Substitutions in an antibody Fv designed against a BLUF domain-containing protein

The target is a BLUF domain-containing protein from an unclassified Stenotrophomonas.

Target sequence: MPIQAISYTSRASPALGLDAVDQLARSAAAFNVQAGVTGLLLFDGSRFLQYLEGPRDGMAVVFARVQNSRSHFDLAELGRGFPGRRFFPYWSMQLLPAEPSDIHGVADADWSRLVLRKSRDEGEPESGVERLARLTVPHWVDRPLAP

Starting Fv, with heavy and light chains each numbered sequentially: VH: EVQLVQSGPELKKPGASVKVSCKASGYSFKYNLMNWVRQAPGQGLEWMGWIVTDTGKPTYADDFKGRFVFSLDTSVSTAYLQISSLKAEDTAVYYCERYSRDDNWGQGTLVTVSS VL: DIQVTQSPSSLSASVGDRVTITCITSTDISYNLNWYQQKPGKVPKLLISGASLLQPGVPSRFSGSGSGTDFTLTISSLQPEDVATYYCLQEIFKSYTFGQGTKVEIK

Backbone model:
């Protein structure tokens, strides 16, 4: 079954504190596991960046919930596609506290390709997935990268 | 302003069919999850299922697999509920509801099935 | 399907009373539970999403708590306008279930 991936940024609703965001992420994890969707959620206190991956039917439902959530607004898609495999298969939705520069850096990366390479040619831009993967290193409970 | 406007009440005989419409406005219809909810007279709410407005793929609750069909016409931002082989116990108000939005219920459509 | 047991089925309380309504689910749903209010002759209204997230415009006397399988809606000081039937809704992928409802009246 082909794996679809979607990534976006958004602005968090002003009333959300970290505890409320943690609860939203846990709710998403419980829902997403049943939908077969895995991913990451960055939160810097004011903005979200989310990466989601899974089978197309589960992704359609999960992304519809994202689009209609009161937790955020001003969604801006970074990229979508069919990368052929999962990049973050161990988390149904992992909340990663971030700095504004982390979100900016991931959003500014190359989203034209959904790839996670062991090494890059000199001068080749870092992909969004690769930058996300670097941010997960301090939060590993399991291996986040599947070959 | 988000609005869900449903078609008017229906009076049907057992064995007939009915098609309830739910026209949406004031938001992006395409990336949404439209629920259908039934409420029989004097009874509680029952989730019937949903349709994903992006893909048109329906999901039905177990009790609503069979005679109940969800569909869309995205050119007019409208969701439909069709009920075939109507039975007396299908008498109810049928609501459309947009997932996760405050005050995003249709006004309800009363379907009455009587001989 | 996931079973939801809502209790009580009805209650009668005085203005100013604390009212508690519970929903228990047959499986762990994390925080994926909403609370709705339906006044007689009206469409349902979402009060609380994600177990505890109060919707805009909903009075602060309403609160939700719980996670996993046990959830509570609390009205800290019942008002006459709170006369309604209250429903929880569990929201697990492809398996949504409303509780049976709790009719709240003023005695």
């Amino acid at each position: 079954m082909p794996i679809q991936a979607i990534s976006y940024t958004s602005r968090a609703s002003p009333a959300l504190g970290l505890d409320a965001v943690d609860q939203l992420a846990r709710s998403a994890a419980a829902f997403n596991v049943q939908a077969g969707v895995t991913g990451l959620l960055l939160f810097d206190g004011s903005r979200f960046l989310q990466y989601l991956e899974g089978p197309r039917d589960g992704m359609a439902v999960v992304f519809a919930r994202v689009q209609n959530s009161r937790s955020h607004f001003d969604l801006a898609e970074l990229g979508r596609g069919f990368p052929g495999r999962r990049f973050f298969p161990y988390w149904s939705m992992q909340l990663l506290p971030a700095e504004p520069s982390d979100i900016h850096g991931v959003a500014d990366a190359d989203w034209s390709r959904l790839v996670l390479r062991k090494s890059r040619d000199e001068g080749e831009p870092e992909s969004g997935v690769e930058r996300l993967a670097r941010l997960t290193v301090p939060h590993w409970v399991d291996r986040p990268l599947a070959p | 302003e988000v609005q869900l406007v449903q078609s008017g009440p229906e009076l049907k005989k057992p064995g007939a069919s009915v098609k309830v419409s739910c026209k949406a406005s004031g938001y992006s219809f395409k990336y949404n999850l439209m629920n259908w909810v039934r409420q029989a007279p004097g009874q509680g709410l029952e989730w019937m299922g949903w349709i994903v407005t992006d893909t048109g793929k329906p999901t039905y609750a177990d009790d609503f697999k069979g005679r109940f069909v969800f569909s869309l016409d995205t050119s007019v931002s409208t969701a439909y509920l069709q009920i075939s082989s109507l039975k007396a116990e299908d008498t109810a108000v049928y609501y459309c509801e947009r997932y996760s939005r405050d005050d995003n219920w249709g006004q309800g459509t009363l379907v009455t099935v009587s001989s | 399907d996931i079973q939801v047991t809502q209790s009580p089925s009805s209650l009668s309380a005085s203005v100013g009373d604390r009212v508690t309504i519970t929903c228990i689910t047959s499986t762990d749903i994390s925080y994926n539970l909403n609370w709705y209010q339906q006044k007689p002759g009206k469409v349902p209204k979402l009060l609380i999403s994600g177990a505890s997230l109060l919707q805009p415009g909903v009075p602060s006397r309403f609160s939700g708590s719980g996670s996993g399988t046990d959830f509570t809606l609390t009205i800290s000081s019942l008002q006459p306008e709170d006369v309604a039937t209250y429903y929880c809704l569990q929201e697990i992928f492809k398996s949504y279930t409303f509780g049976q409802g709790t009719k709240v009246e003023i005695k």

All structures and binding effects described here are computed, and none has been measured.

Trial 1. Heavy L33F and V52I are applied to the starting design, where Leu33 grazes target Val61 and Ala64, and Val52 rests on target Ala60. Predicted binding is improved, and the variant becomes the reference. Phe33 lies against target Val61, Ala64 and Arg65, while Ile52 meets target Asp57 and Val61. The larger side chains probably cover this partly nonpolar helix face better, though their contributions cannot be separated.

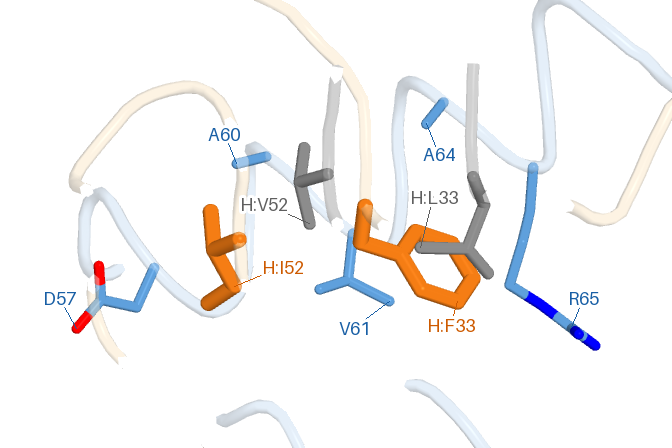
Heavy L33F and V52I beside target Asp57, Val61, Ala64 and Arg65, with old side chains gray, new ones orange and target residues blue. Here and below, any dashes link polar atoms that lie close in one sampled model; the text goes by what most predictions agree on, which may be fewer bonds.

Trial 2. Heavy R101I is paired with light E91D. Arg101 contacts target Asn68 and Arg70 and hydrogen-bonds to the adjoining loop's backbone; Glu91 forms a salt bridge with target Arg65. The variant scores far below the reference and has no reliable pose. Isoleucine removes a like charge near target Arg70 but cannot make side-chain hydrogen bonds, and aspartate has less reach than glutamate. Either could be responsible.

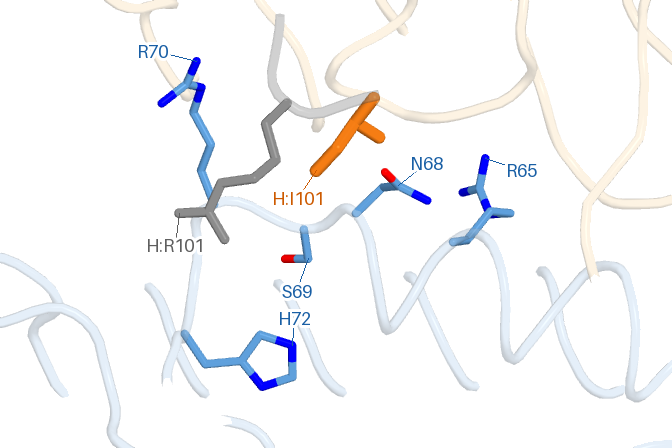
Heavy R101I, overlaid on the reference pose, near target Asn68, Ser69, Arg70 and His72.

Trial 3. Heavy F33Y, I52W and Y99E accompany light P56Y. Phe33 and Ile52 flank target Val61, Tyr99 lies on target Arg65 and Asn68, and Pro56 touches target Arg70. The set is predicted to be strongly deleterious and is discarded. No dependable pose emerges, so crowding by tryptophan and loss of the Tyr99 ring are only possible explanations.

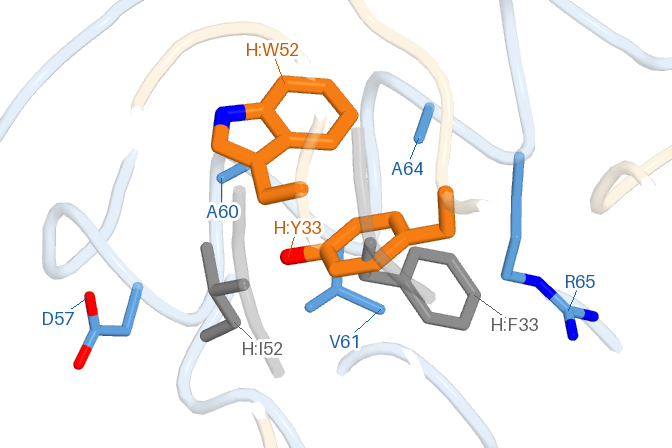
Heavy F33Y and I52W near target Asp57, Ala60, Val61, Ala64 and Arg65.

Trial 4. Light I92T replaces an isoleucine resting against target Gln34. The variant is a better predicted binder and becomes the reference. Thr92 only brushes target Phe31 and Gln34, but the backbones of light Phe93 and Lys94 now hydrogen-bond to that glutamine. The smaller, polar residue may let the loop settle against the helix.

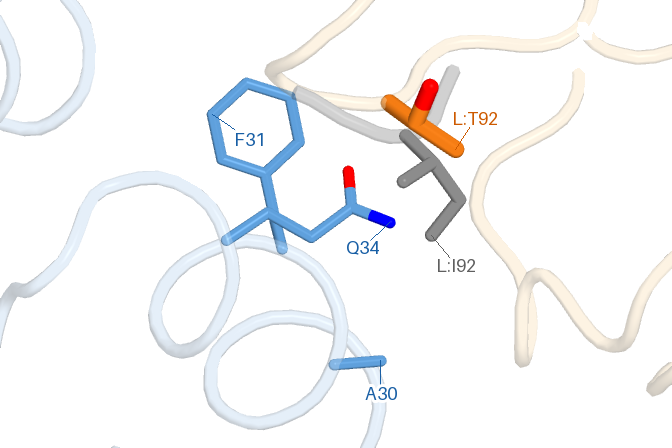
Light I92T beside target Ala30, Phe31 and Gln34.

Trial 5. Light T92A trims the threonine that skims target Phe31 and Gln34. Predicted binding is sharply reduced, so threonine stays. Alanine makes the same faint contacts, yet hydrogen bonds from light Lys94 to target Gln34 and light Tyr96 to target Arg65 disappear. Smallness is evidently insufficient; threonine's hydroxyl or branching may shape the loop.

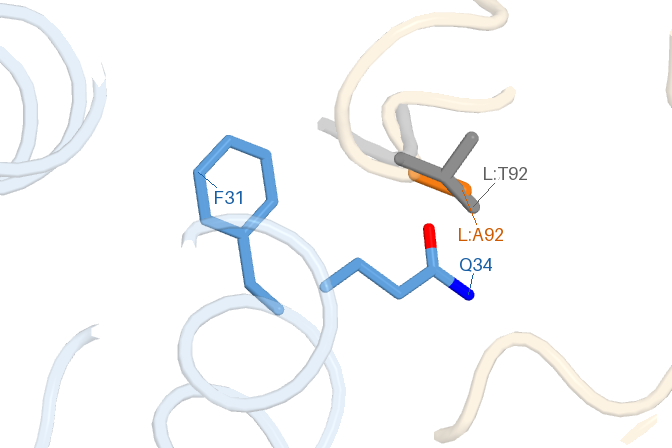
Light T92A beside target Phe31 and Gln34.

Trial 6. Heavy I52T and R98G are combined with light Y31N and T92V. On the target, Ile52 contacts Asp57 and Val61, Arg98 hydrogen-bonds to Asn68, Tyr31 covers Gln23 and Ser27, and Thr92 grazes Phe31 and Gln34. The variant ranks much lower and is dropped. Its placement is too uncertain to implicate any one substitution.

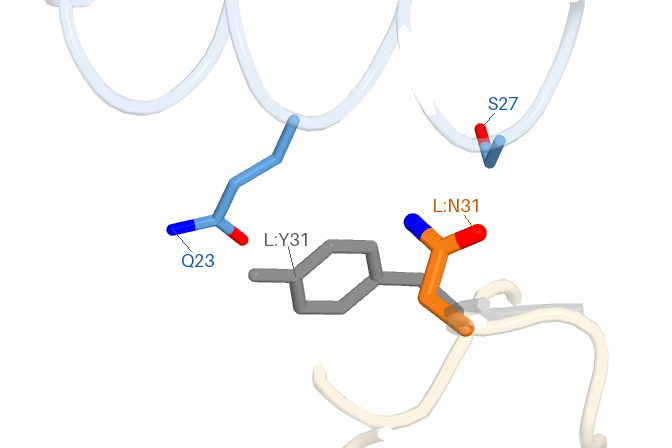
Light Y31N, overlaid on the reference pose, near target Gln23 and Ser27.

Trial 7. Heavy F33Y joins light Y31A, L53M and K94L. Phe33 lies on target Val61, Ala64 and Arg65, and Tyr31 on target Gln23 and Ser27. Leu53 has no stable partner, while Lys94 touches target Gln34 and hydrogen-bonds to it through the backbone. This variant scores above the reference and replaces it. Tyr33 keeps the ring's contacts, Met53 reaches target Arg70, and Leu94 touches target Gln34 without the hydrogen bond. The Ala31 backbone bonds to target Ser27, and light Ser30 gains hydrogen bonds to target Gln23 and Ser27. Removing the light-chain ring may let this loop approach more closely, but no substitution is isolated.

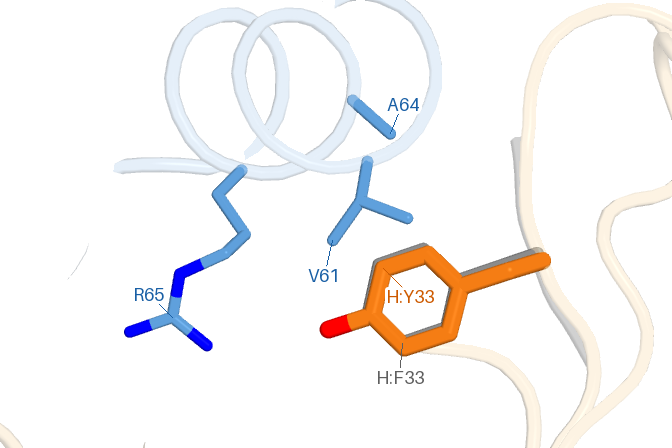
Heavy F33Y against target Val61, Ala64 and Arg65.

Trial 8. Light S30G removes the side chain hydrogen-bonded to target Gln23 and Ser27. The result is a poorer predicted binder, and serine is retained. Glycine merely grazes target Gln23, Ser27 and Ala30, suggesting that this polar patch rewards a hydroxyl partner.

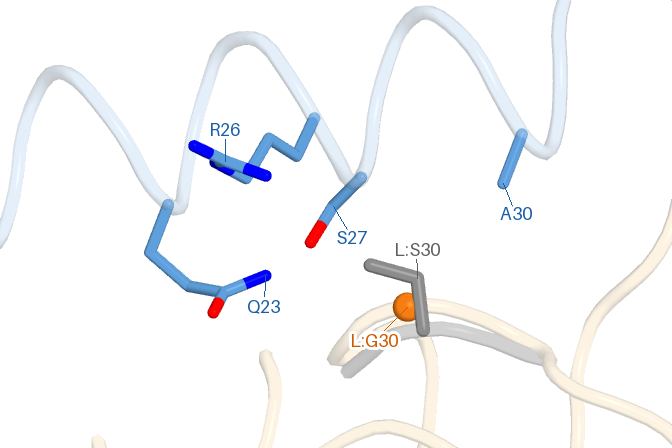
Light S30G near target Gln23, Arg26, Ser27 and Ala30.

Trial 9. Light T92I restores the original residue where threonine lightly touches target Phe31 and Gln34. The reversion ranks far lower and is rejected. Isoleucine leans on target Ala30, while light Phe93 loses its backbone hydrogen bond to target Gln34 and light Leu94 loses its contact there. As trial 4 suggested, extra bulk appears to displace the loop.

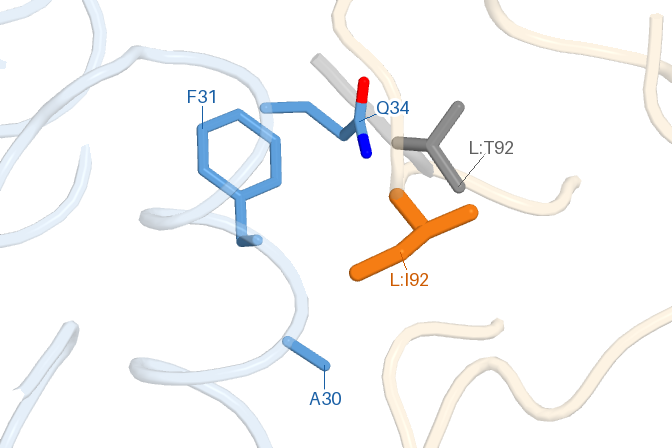
Light T92I beside target Ala30, Phe31 and Gln34.

Trial 10. Heavy Y99L replaces the ring lying on target Arg65 and Asn68. Predicted binding is reduced, and tyrosine remains. Leucine finds no lasting contact and heavy Tyr33 loses target Arg65, losses that new hydrogen bonds to target Gln67 and Asn68 apparently fail to offset. A flat ring probably suits the arginine better than a shorter, branched chain.

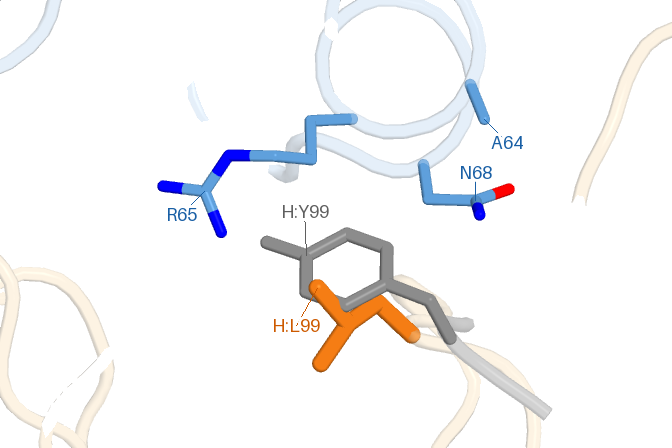
Heavy Y99L near target Ala64, Arg65 and Asn68.

Trial 11. Heavy Y31F and Y33L come with light S30G and E91D. On the target, Tyr31 brushes Ala64 and Gln67, Tyr33 spans Val61, Ala64 and Arg65, Ser30 bonds to Gln23 and Ser27, and Glu91 pairs with Arg65. The variant is a much poorer predicted binder and is set aside. Phe31 remains marginal, Leu33 misses target Arg65, Gly30 loses serine's bonds, and Asp91 trades the salt bridge for a backbone hydrogen bond. S30G is unfavorable alone, and weaker engagement of the arginine may add to the cost.

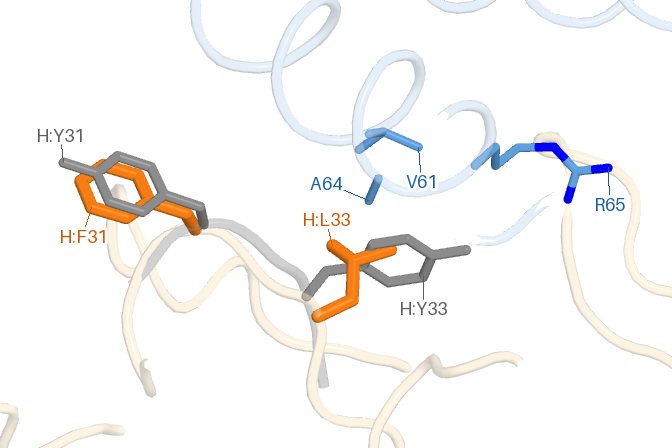
Heavy Y33L and Y31F near target Val61, Ala64 and Arg65.

Trial 12. Light F93Y adds a hydroxyl to the ring nestled among target Phe31, Gln34, Ala35, Gly58 and Val61. The substitution is predicted to be neutral, and the reference stands. Tyrosine preserves all these contacts and the backbone hydrogen bond to target Gln34, so the shared ring seems to be what counts.

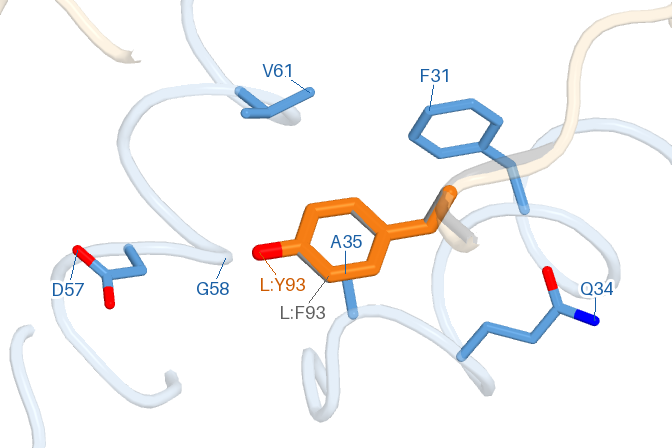
Light F93Y among target Phe31, Gln34, Ala35, Gly58 and Val61.

Trial 13. Light N32Y replaces an asparagine that touches target Ser27 and hydrogen-bonds to its backbone. The variant scores well below the reference, which is kept. Tyrosine reaches target Phe31 but forfeits that bond, and light Ser30 and Ala31 each lose one to target Ser27. The ring likely disturbs a closely fitted polar network.

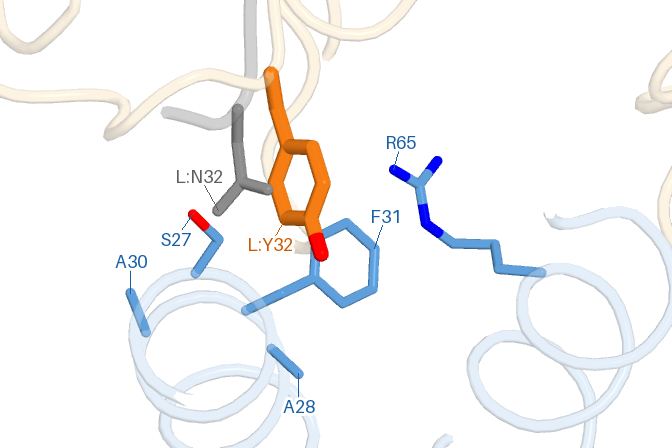
Light N32Y near target Ser27, Ala30, Phe31 and Arg65.

Trial 14. Heavy Y31F and Y33L are combined with light A31Y and E91D. Heavy Tyr31 skims target Ala64 and Gln67, Tyr33 and Glu91 both engage target Arg65, and light Ala31 meets target Gln23 and Ser27. Predicted binding is greatly reduced, and the set is rejected. Phe31 changes little and Asp91 keeps the salt bridge, but Leu33 holds only target Val61. The new light Tyr31 lacks alanine's backbone bond to target Ser27, and light Ser30 loses its bond to target Gln23. Both poorer coverage and a crowded light-chain loop could contribute.

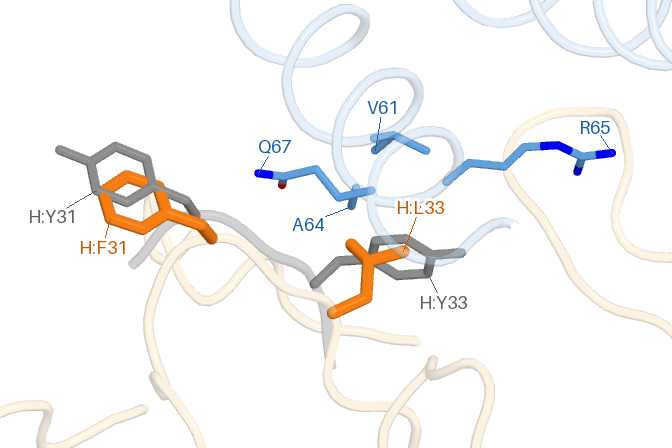
Heavy Y33L and Y31F near target Val61, Ala64, Arg65 and Gln67.

Trial 15. Heavy I52V and light L94K revert residues that contact target Asp57 and Val61, and target Gln34, respectively. Predicted binding is essentially unchanged, so the reference is retained. Valine only brushes target Ala60 and Val61, while lysine regains its backbone bond to target Gln34. Both positions may be tolerant, or the effects may cancel.

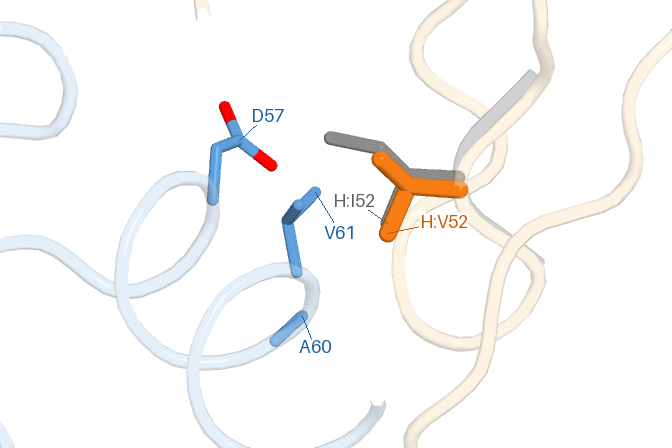
Heavy I52V near target Asp57, Ala60 and Val61.

Trial 16. Light Y96H replaces a tyrosine hydrogen-bonded to target Arg65. The variant ranks about level with the reference and is not adopted. Histidine makes no consistent contact, so that bond appears dispensable and probably does not, by itself, explain trial 5.

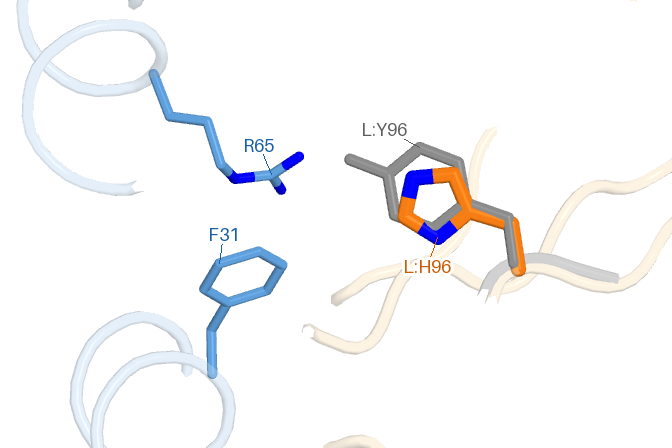
Light Y96H near target Phe31 and Arg65.

The best design is that of trial 7, a far better predicted binder than the start, with a confidently modelled interface. It carries heavy L33Y and V52I and light Y31A, L53M, I92T and K94L.

Final sequence: VH: EVQLVQSGPELKKPGASVKVSCKASGYSFKYNYMNWVRQAPGQGLEWMGWIITDTGKPTYADDFKGRFVFSLDTSVSTAYLQISSLKAEDTAVYYCERYSRDDNWGQGTLVTVSS VL: DIQVTQSPSSLSASVGDRVTITCITSTDISANLNWYQQKPGKVPKLLISGASMLQPGVPSRFSGSGSGTDFTLTISSLQPEDVATYYCLQETFLSYTFGQGTKVEIK

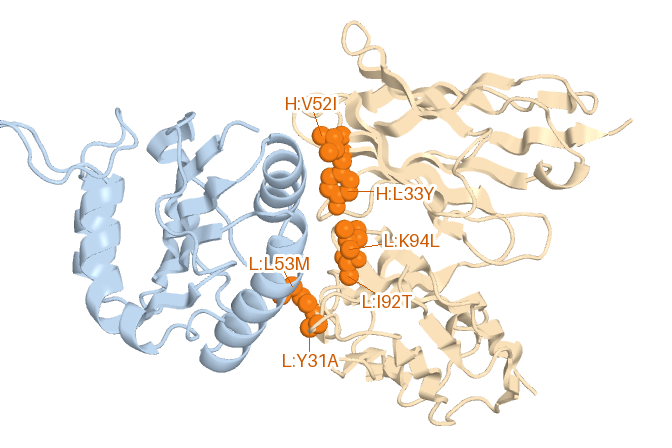
The final complex, with the target pale blue, the binder pale orange and side chains that differ from the start as orange spheres.

The predictions favor aromatic rings at heavy 33 and 99, against the target helix bearing Val61, Arg65 and Asn68, and at light 93, where phenylalanine and tyrosine serve equally between the helices. Target Gln23 and Ser27 are best met by compact hydrogen-bonding residues, light Ser30 and Asn32, perhaps helped by alanine at light 31. Light 92 favors threonine, apparently for positioning its loop against target Gln34. Light Glu91, paired with target Arg65, and heavy Arg101, beside the target's Arg70 loop, are prudent to keep, although neither was changed alone. The predictions argue against glycine at light 30, a bulky ring at light 32, alanine or isoleucine at light 92, and leucine at heavy 99.